The target was the sigma-24 subunit of RNA polymerase, an ECF-subfamily sigma factor from Cyclobacteriaceae. Its site was a largely helical surface mixing hydrophobic and charged side chains, and the binder was a helical miniprotein of 90 residues.

Target sequence: MTKITFYNDRELLRLIMEHQNHGAFEVLYQRHFDSIYRYVFKVMQDRETAEDVAQNIFISLWKKPPTLTYTSLLPYLFGAARNQISKEIRKNKWNREQLDYIENSIGICSTDEYLEEKDTRSLLENAVEKLPKKCRNVFELSRFGYLSNKQIAKKLGISVFTVENHIKKALYHLRQSLELVVILIFSW

Starting binder: MSKEEIFEEYVNRVKKLYEREPDPFFFIYVALALKFAAKGALGKYLSEEQLKEFKEKIKEIFEKGERGESKEEIFEEALELLEEIYEAAQ

Predicted starting complex, target first:
Amino acid sequence: MTKITFYNDRELLRLIMEHQNHGAFEVLYQRHFDSIYRYVFKVMQDRETAEDVAQNIFISLWKKPPTLTYTSLLPYLFGAARNQISKEIRKNKWNREQLDYIENSIGICSTDEYLEEKDTRSLLENAVEKLPKKCRNVFELSRFGYLSNKQIAKKLGISVFTVENHIKKALYHLRQSLELVVILIFSW
Amino acid sequence: MSKEEIFEEYVNRVKKLYEREPDPFFFIYVALALKFAAKGALGKYLSEEQLKEFKEKIKEIFEKGERGESKEEIFEEALELLEEIYEAAQ
Repeated sequence: MTKITFYNDRELLRLIMEHQNHGAFEVLYQRHFDSIYRYVFKVMQDRETAEDVAQNIFISLWKKPPTLTYTSLLPYLFGAARNQISKEIRKNKWNREQLDYIENSIGICSTDEYLEEKDTRSLLENAVEKLPKKCRNVFELSRFGYLSNKQIAKKLGISVFTVENHIKKALYHLRQSLELVVILIFSW
Repeated sequence: MSKEEIFEEYVNRVKKLYEREPDPFFFIYVALALKFAAKGALGKYLSEEQLKEFKEKIKEIFEKGERGESKEEIFEEALELLEEIYEAAQ
């Protein structure tokens, strides 16, 4: 195990910038490539395009390492991915139905704004789907069923205290996804 | 679209988000709407310094929502910020 695998992203980027350290680049690549690939694939639904976009992002990272405000590279990587996705969509021409949906559903939003809202929604929905089954059920009754904690308790035959604990557990599990949402929203 | 029509559209988006209940993610979608108004739709009328200031104000609204400030307070602050963005775009 090399010493640099414990470095944060900013420290690894410094090694790339100052010393052209290939080991530091490989650590960043292994740390983040899958996350970026899955993000692009979820939007584009094309494995070859997602692989190409993710690879191009890391090639650019090697050639022009950014200066980070945060210790994490994720805000930069997601911003780069959104830019590349926008370029790919313009190149591949959206079909009429997709364009009509955007224009009718979101009004004046550009394609980039639609994709950002879709990405944020997808992250939150995916996070809810990964919740433990019991706290997910309580969370969904609260969110989609418009039920108070007392009504949920009565419906499920459990105490209000247990309902509150399930909500707290759900919010704790969602915390990591909320950190990613902050990155998505505020990396401009 | 005119600046006035853009402003009215984003006010309506925030109102529609407010009318959806319950939504534990209300403050997130409000922050997105405010970002789209400031950076996107009205952004060509705003300086980089103004956009930076609005970004920080949007982040403040987001953080208040994270801490559990009421939906009503987030809604009112969002509409006030939309008005500030619109006025700055004049």

All structures and outcomes were computed, and none was tested experimentally. Each candidate was compared with the reference, the best design up to that point.

## Candidate 1

The binder's first helix took two swaps, arginine 13 to isoleucine and glutamate 19 to lysine. Arg13 had hydrogen-bonded to the target's Ile106 backbone and touched Cys109; Glu19 had no steady partner. The modeled pair appeared to enhance binding and became the reference. Ile13 only grazed target Ile108, and Lys19 stayed free. A new salt bridge from binder Glu21 to target Arg121 may have helped.

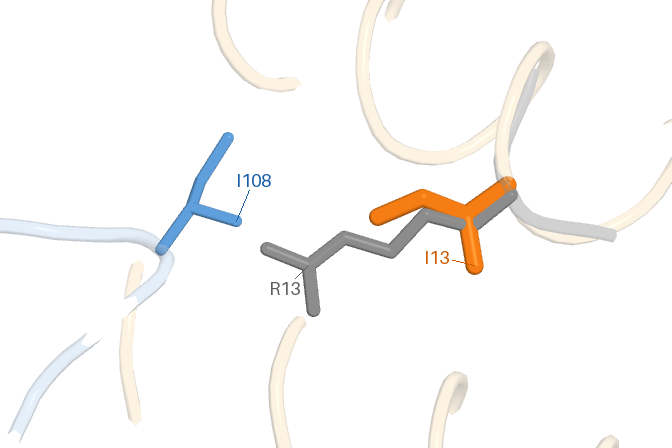
Arginine 13 to isoleucine beside target Ile108, with the old side chain gray, the new one orange and the target blue. Here and below, any dashes link polar atoms that lie close in one sampled model; the text counts only contacts that most of the models share.

## Candidate 2

The swaps were arginine 20 to valine, phenylalanine 25 to arginine, leucine 32 to threonine and leucine 51 to asparagine. Arg20 had lain near target Arg121, Phe25 on Leu124 and Val128, Leu32 on Glu116, Glu117, Thr120 and Ile185, and Leu51 on Trp188. Predicted binding went sharply downward. No reliable complex emerged, plausibly because polar groups had replaced hydrophobic contacts.

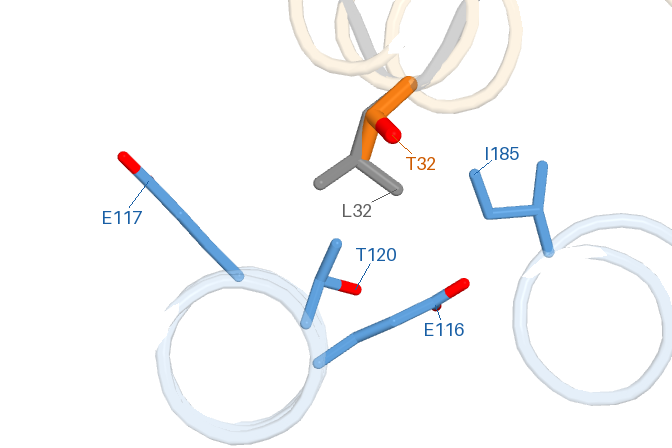
Leucine 32 to threonine, with target Glu116, Glu117, Thr120 and Ile185.

## Candidate 3

This candidate paired arginine 20 to leucine with glutamate 66 to leucine. Arg20 had faced the like charge of target Arg121, while Glu66, in the third helix, had brushed Leu178. Given these swaps, the model expected greatly diminished binding. The leucines reached target Val43 and Arg175, but the binder shifted, losing contacts with Ile108 and Val128 that perhaps mattered more.

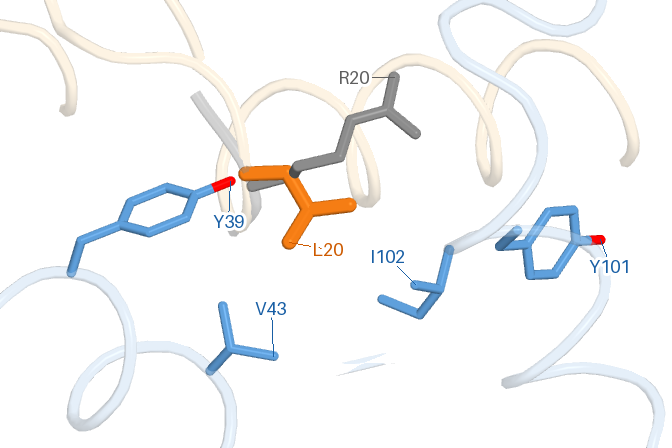
Arginine 20 to leucine, with target Tyr39, Val43, Tyr101 and Ile102.

## Candidate 4

The only swap was phenylalanine 7 to lysine, at a first-helix position without steady target contact. Its predicted effect on binding, judged against the reference, was a large reduction. The binder's placement became uncertain. Interface contacts did not explain this, though Phe7 may have supported the binder's own fold.

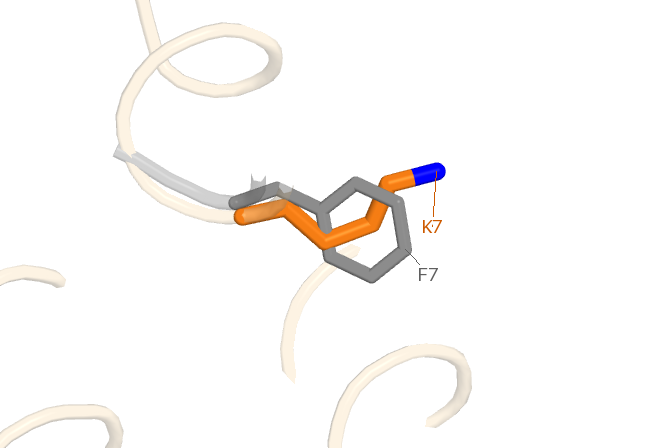
Phenylalanine 7 to lysine, with no target residue near enough to draw.

## Candidate 5

The swaps were glutamate 9 to tyrosine, proline 22 to isoleucine, tyrosine 29 to glutamine and lysine 35 to isoleucine. Glu9 had touched target Ile108, Pro22 had grazed Tyr146, and Tyr29 had covered Arg121 and Leu124. Lys35 had formed a salt bridge with target Glu116, hydrogen-bonded to the Ile185 backbone and touched Trp188. Modeled engagement likely faded severely, leaving no dependable arrangement. Isoleucine could not supply lysine's polar bonds, but any of the swaps might have contributed.

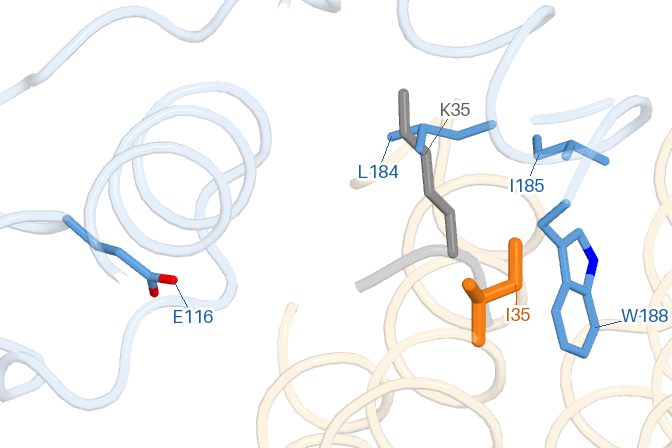
Lysine 35 to isoleucine, with target Glu116, Leu184, Ile185 and Trp188.

## Candidate 6

This candidate combined glutamate 21 to glutamine, phenylalanine 25 to tryptophan, lysine 39 to serine and glycine 40 to arginine. Glu21 had paired with target Arg121, Phe25 had met Leu124 and Val128, Lys39 had rested on Trp188, and Gly40 had skimmed Glu113. In the model, the set appeared to impair binding heavily. The complex was unresolved; a lost charge pair and crowding at position 25 were possible causes.

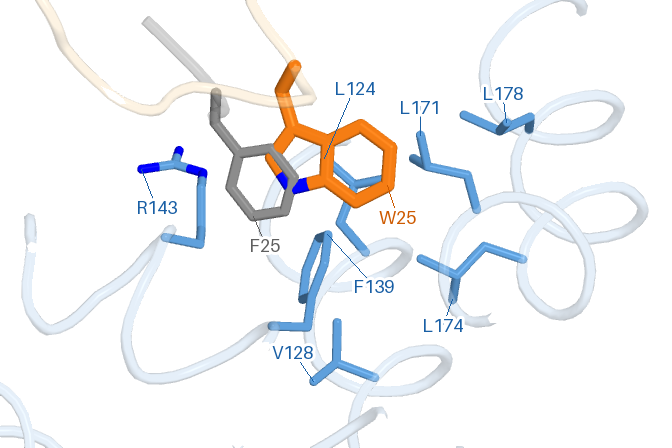
Phenylalanine 25 to tryptophan among target residues including Leu124, Val128 and Phe139.

## Candidate 7

The swaps were methionine 1 to leucine and lysine 55 to alanine. Met1 had touched target Ile108, and Lys55, in the third helix, had lain against Phe186 and Trp188, hydrogen-bonding to their backbone. The predicted direction of binding was steeply downward, with no trustworthy placement. Alanine lacked lysine's reach and amino group, a plausible cause that this pair could not isolate.

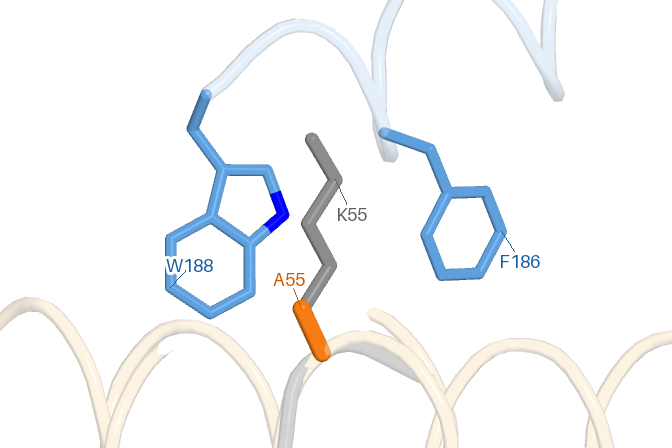
Lysine 55 to alanine, with target Phe186 and Trp188.

## Candidate 8

Here arginine 20 to leucine and glutamate 66 to leucine joined aspartate 23 to proline and phenylalanine 62 to valine. Arg20 had neighbored target Arg121, and Glu66 had brushed Leu178. Asp23, in a loop, had touched target Phe144 and the binder backbone there had bonded to Tyr146; Phe62 had covered Val181, Val182 and Phe186. The model expected improved binding, and all four swaps entered the reference.

Leu20 now met target Val43 and Tyr101, Val62 retained Phe186, and Leu66 settled on Leu178. Pro23 had no steady partner, but neighboring Pro24 and Phe25 gained target Leu178 and Phe139. Since the leucines alone had fared badly, a stiffer loop, a smaller residue 62 or both probably let them fit.

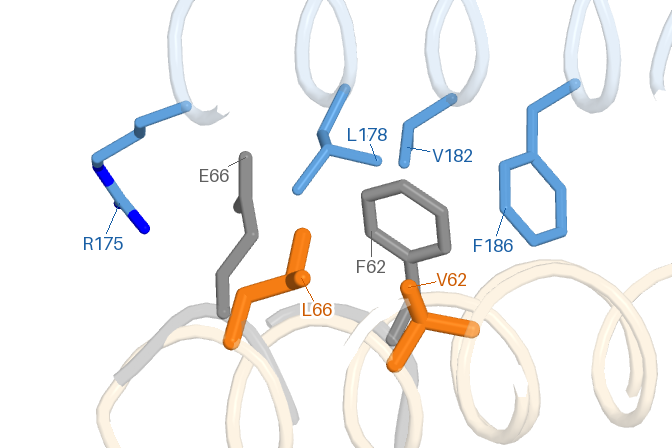
Phenylalanine 62 to valine and glutamate 66 to leucine, with target Arg175, Leu178, Val182 and Phe186.

## Candidate 9

The swaps were leucine 20 to methionine and lysine 35 to proline. Leu20 had touched target Val43 and Tyr101, while Lys35 had engaged Glu116, Ile185 and Trp188. The computed effect on binding was a large reduction, and no convincing complex formed. Proline removed the charge and may also have distorted the second helix.

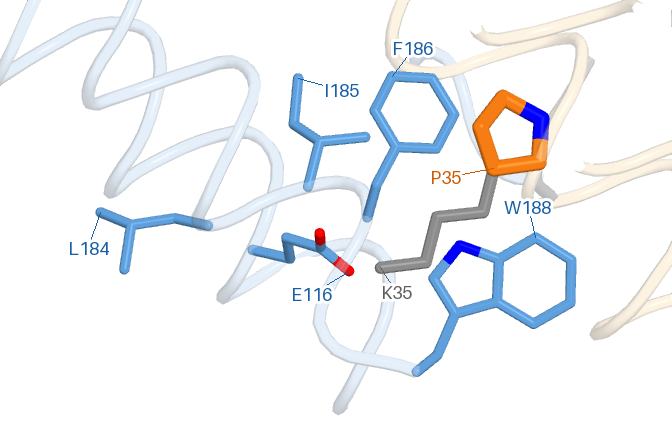
Lysine 35 to proline, with target residues including Glu116, Ile185 and Trp188.

## Candidate 10

This candidate changed phenylalanine 27 to proline, early in the second helix and without a steady target partner. Modeled engagement likely intensified, and the swap was carried forward. Pro27 also made no lasting contact, but binder Phe25 gained target Leu178 while Leu51 left Trp188. Proline is often tolerated near a helix's start and may have helped position its neighbors.

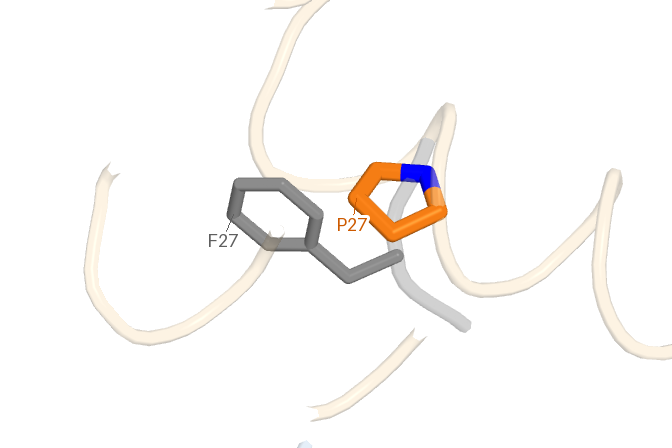
Phenylalanine 27 to proline, with no target residue near enough to draw.

## Candidate 11

The swap was proline 23 to arginine, where the binder's backbone had by now formed a hydrogen bond with target Arg143. As modeled, it appeared to impair binding. Arg23 merely skimmed target Phe139 and Arg143, the hydrogen bond disappeared, and binder Leu20 and Glu21 lost target Val43 and Arg82. Despite new bonds from the first helix, a looser loop probably fitted less well.

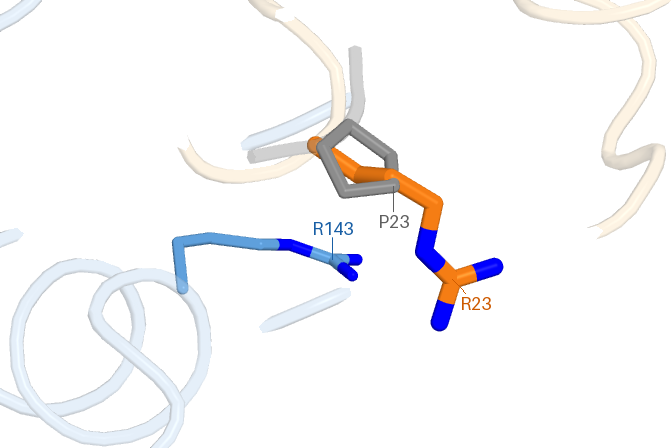
Proline 23 to arginine beside target Arg143.

## Candidate 12

The swaps were phenylalanine 25 to tyrosine and isoleucine 28 to leucine. Phe25 had nestled among target Leu124, Val128, Phe139, Phe144 and Leu178, and Ile28 against Leu124, Leu178 and Val181. Predicted binding went far downward, without a credible docking arrangement. This hydrophobic patch may have tolerated an added hydroxyl or altered branching poorly.

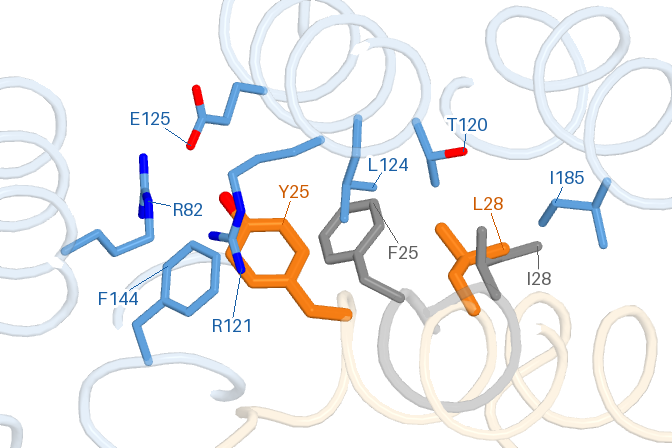
Phenylalanine 25 to tyrosine and isoleucine 28 to leucine, with target residues including Arg121, Leu124 and Phe144.

## Candidate 13

This candidate paired leucine 32 to valine with lysine 35 to glutamine. Leu32 had touched target Glu116, Thr120 and Ile185, alongside Lys35 and its salt bridge to Glu116. The model expected much diminished binding and could not place the binder reliably. Shorter reach, lost charge or both could have been responsible.

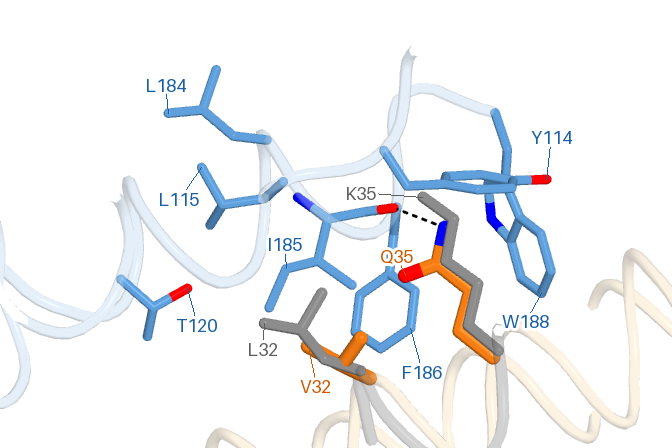
Leucine 32 to valine and lysine 35 to glutamine, with target residues including Thr120, Ile185 and Trp188.

## Candidate 14

The swap was tyrosine 29 to methionine, where the ring had covered target Arg121 and Leu124. Its predicted effect on binding was a large reduction. Met29 kept both partners, but the binder's proline loop lost its hydrogen bond to target Arg143 and its contact with Leu171. The rigid ring may have held that fit better than a flexible chain.

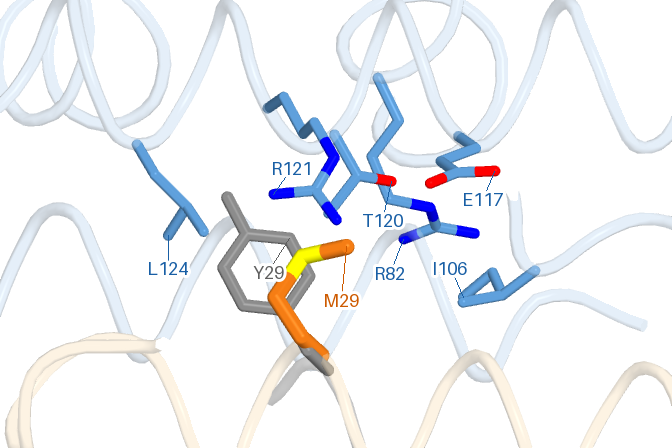
Tyrosine 29 to methionine, with target residues including Arg121 and Leu124.

## Candidate 15

This candidate changed lysine 55 to glutamate, where lysine had bonded to the backbone of target Phe186 and Trp188. Modeled engagement likely faded drastically, leaving the binder's position in doubt. Like alanine, glutamate could not donate those hydrogen bonds, and the target's nearby terminal carboxylate may have repelled it.

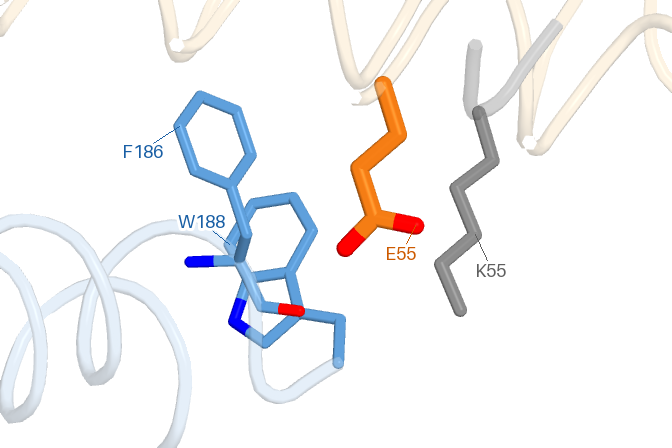
Lysine 55 to glutamate, with target Phe186 and Trp188.

## Candidate 16

The swap was leucine 32 to tyrosine, facing target Glu116, Thr120 and Ile185. In the model, it appeared to impair binding greatly. Tyr32 added target Glu117 and a hydrogen bond to Thr120, but the binder moved, and Ile13, Leu20 and Glu21 lost target Ile106, Val43 and Arg82. The ring was probably too bulky.

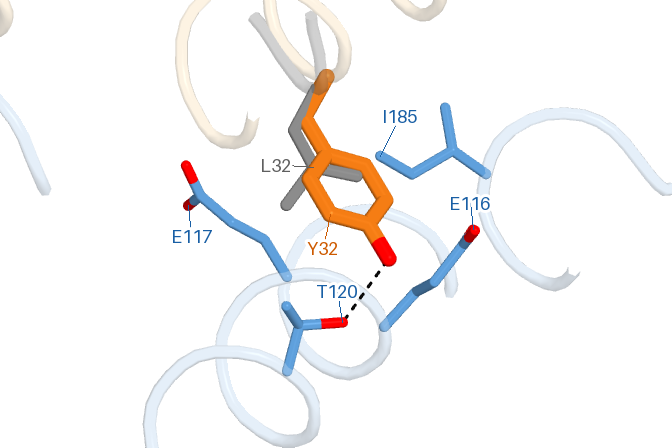
Leucine 32 to tyrosine, with target Glu116, Glu117, Thr120 and Ile185.

## Candidate 17

Here lysine 35 to glutamine stood alone, replacing the partner of target Glu116, Ile185 and Trp188. Predicted binding turned sharply downward, with no well-defined complex. Glutamine could still donate hydrogen bonds, so lysine's charge or reach probably mattered, consistent with every replacement tried there.

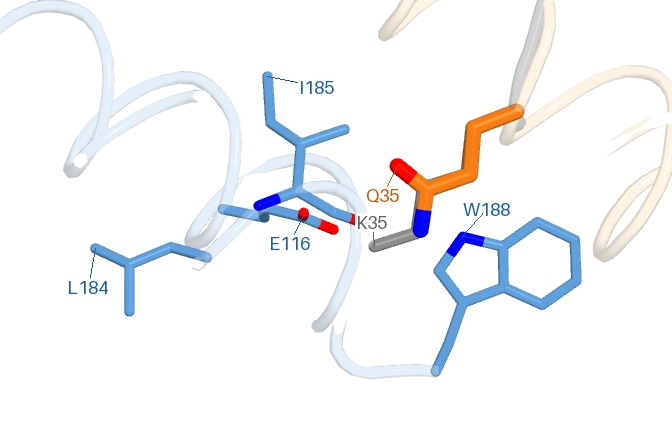
Lysine 35 to glutamine, with target Glu116, Leu184, Ile185 and Trp188.

## What the target favored

Candidate 10 was the best overall, with a confidently modeled interface and predicted binding far better than the start. It carried Ile13, Lys19, Leu20, Pro23, Pro27, Val62 and Leu66.

Final binder: MSKEEIFEEYVNIVKKLYKLEPPPFFPIYVALALKFAAKGALGKYLSEEQLKEFKEKIKEIVEKGLRGESKEEIFEEALELLEEIYEAAQ

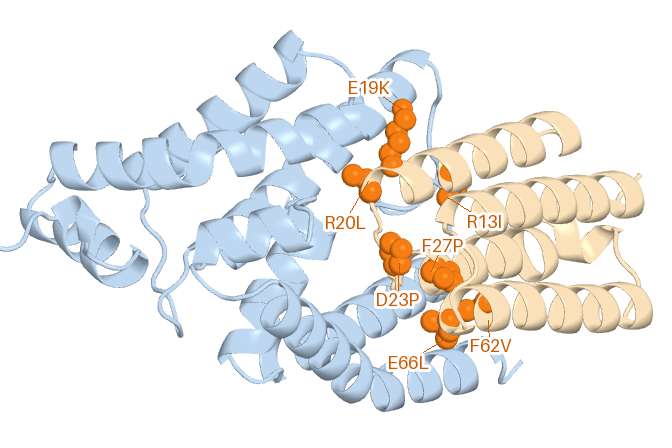
The final complex, with the target pale blue, the binder pale orange and side chains differing from the start as orange spheres.

The predictions favored a closely fitted second helix: Phe25 and Ile28 in the hydrophobic patch around target Leu124 and Leu178, an aromatic Tyr29 over Arg121, and a medium-sized Leu32 against Thr120 and Ile185. Polar bonds flanked it, from binder Lys35 to target Glu116, Lys55 to the Phe186 and Trp188 backbone, and Glu21 to Arg82 and Arg121. Prolines suited binder positions 23 and 27, while leucines at 20 and 66 were favored only together with Pro23 and Val62.

The predictions argued against replacing Lys35 or Lys55, putting a charge at binder position 7, or adding bulk or polarity to the central hydrophobic contacts. Extra local contacts brought no expected benefit when they displaced the rest of the binder.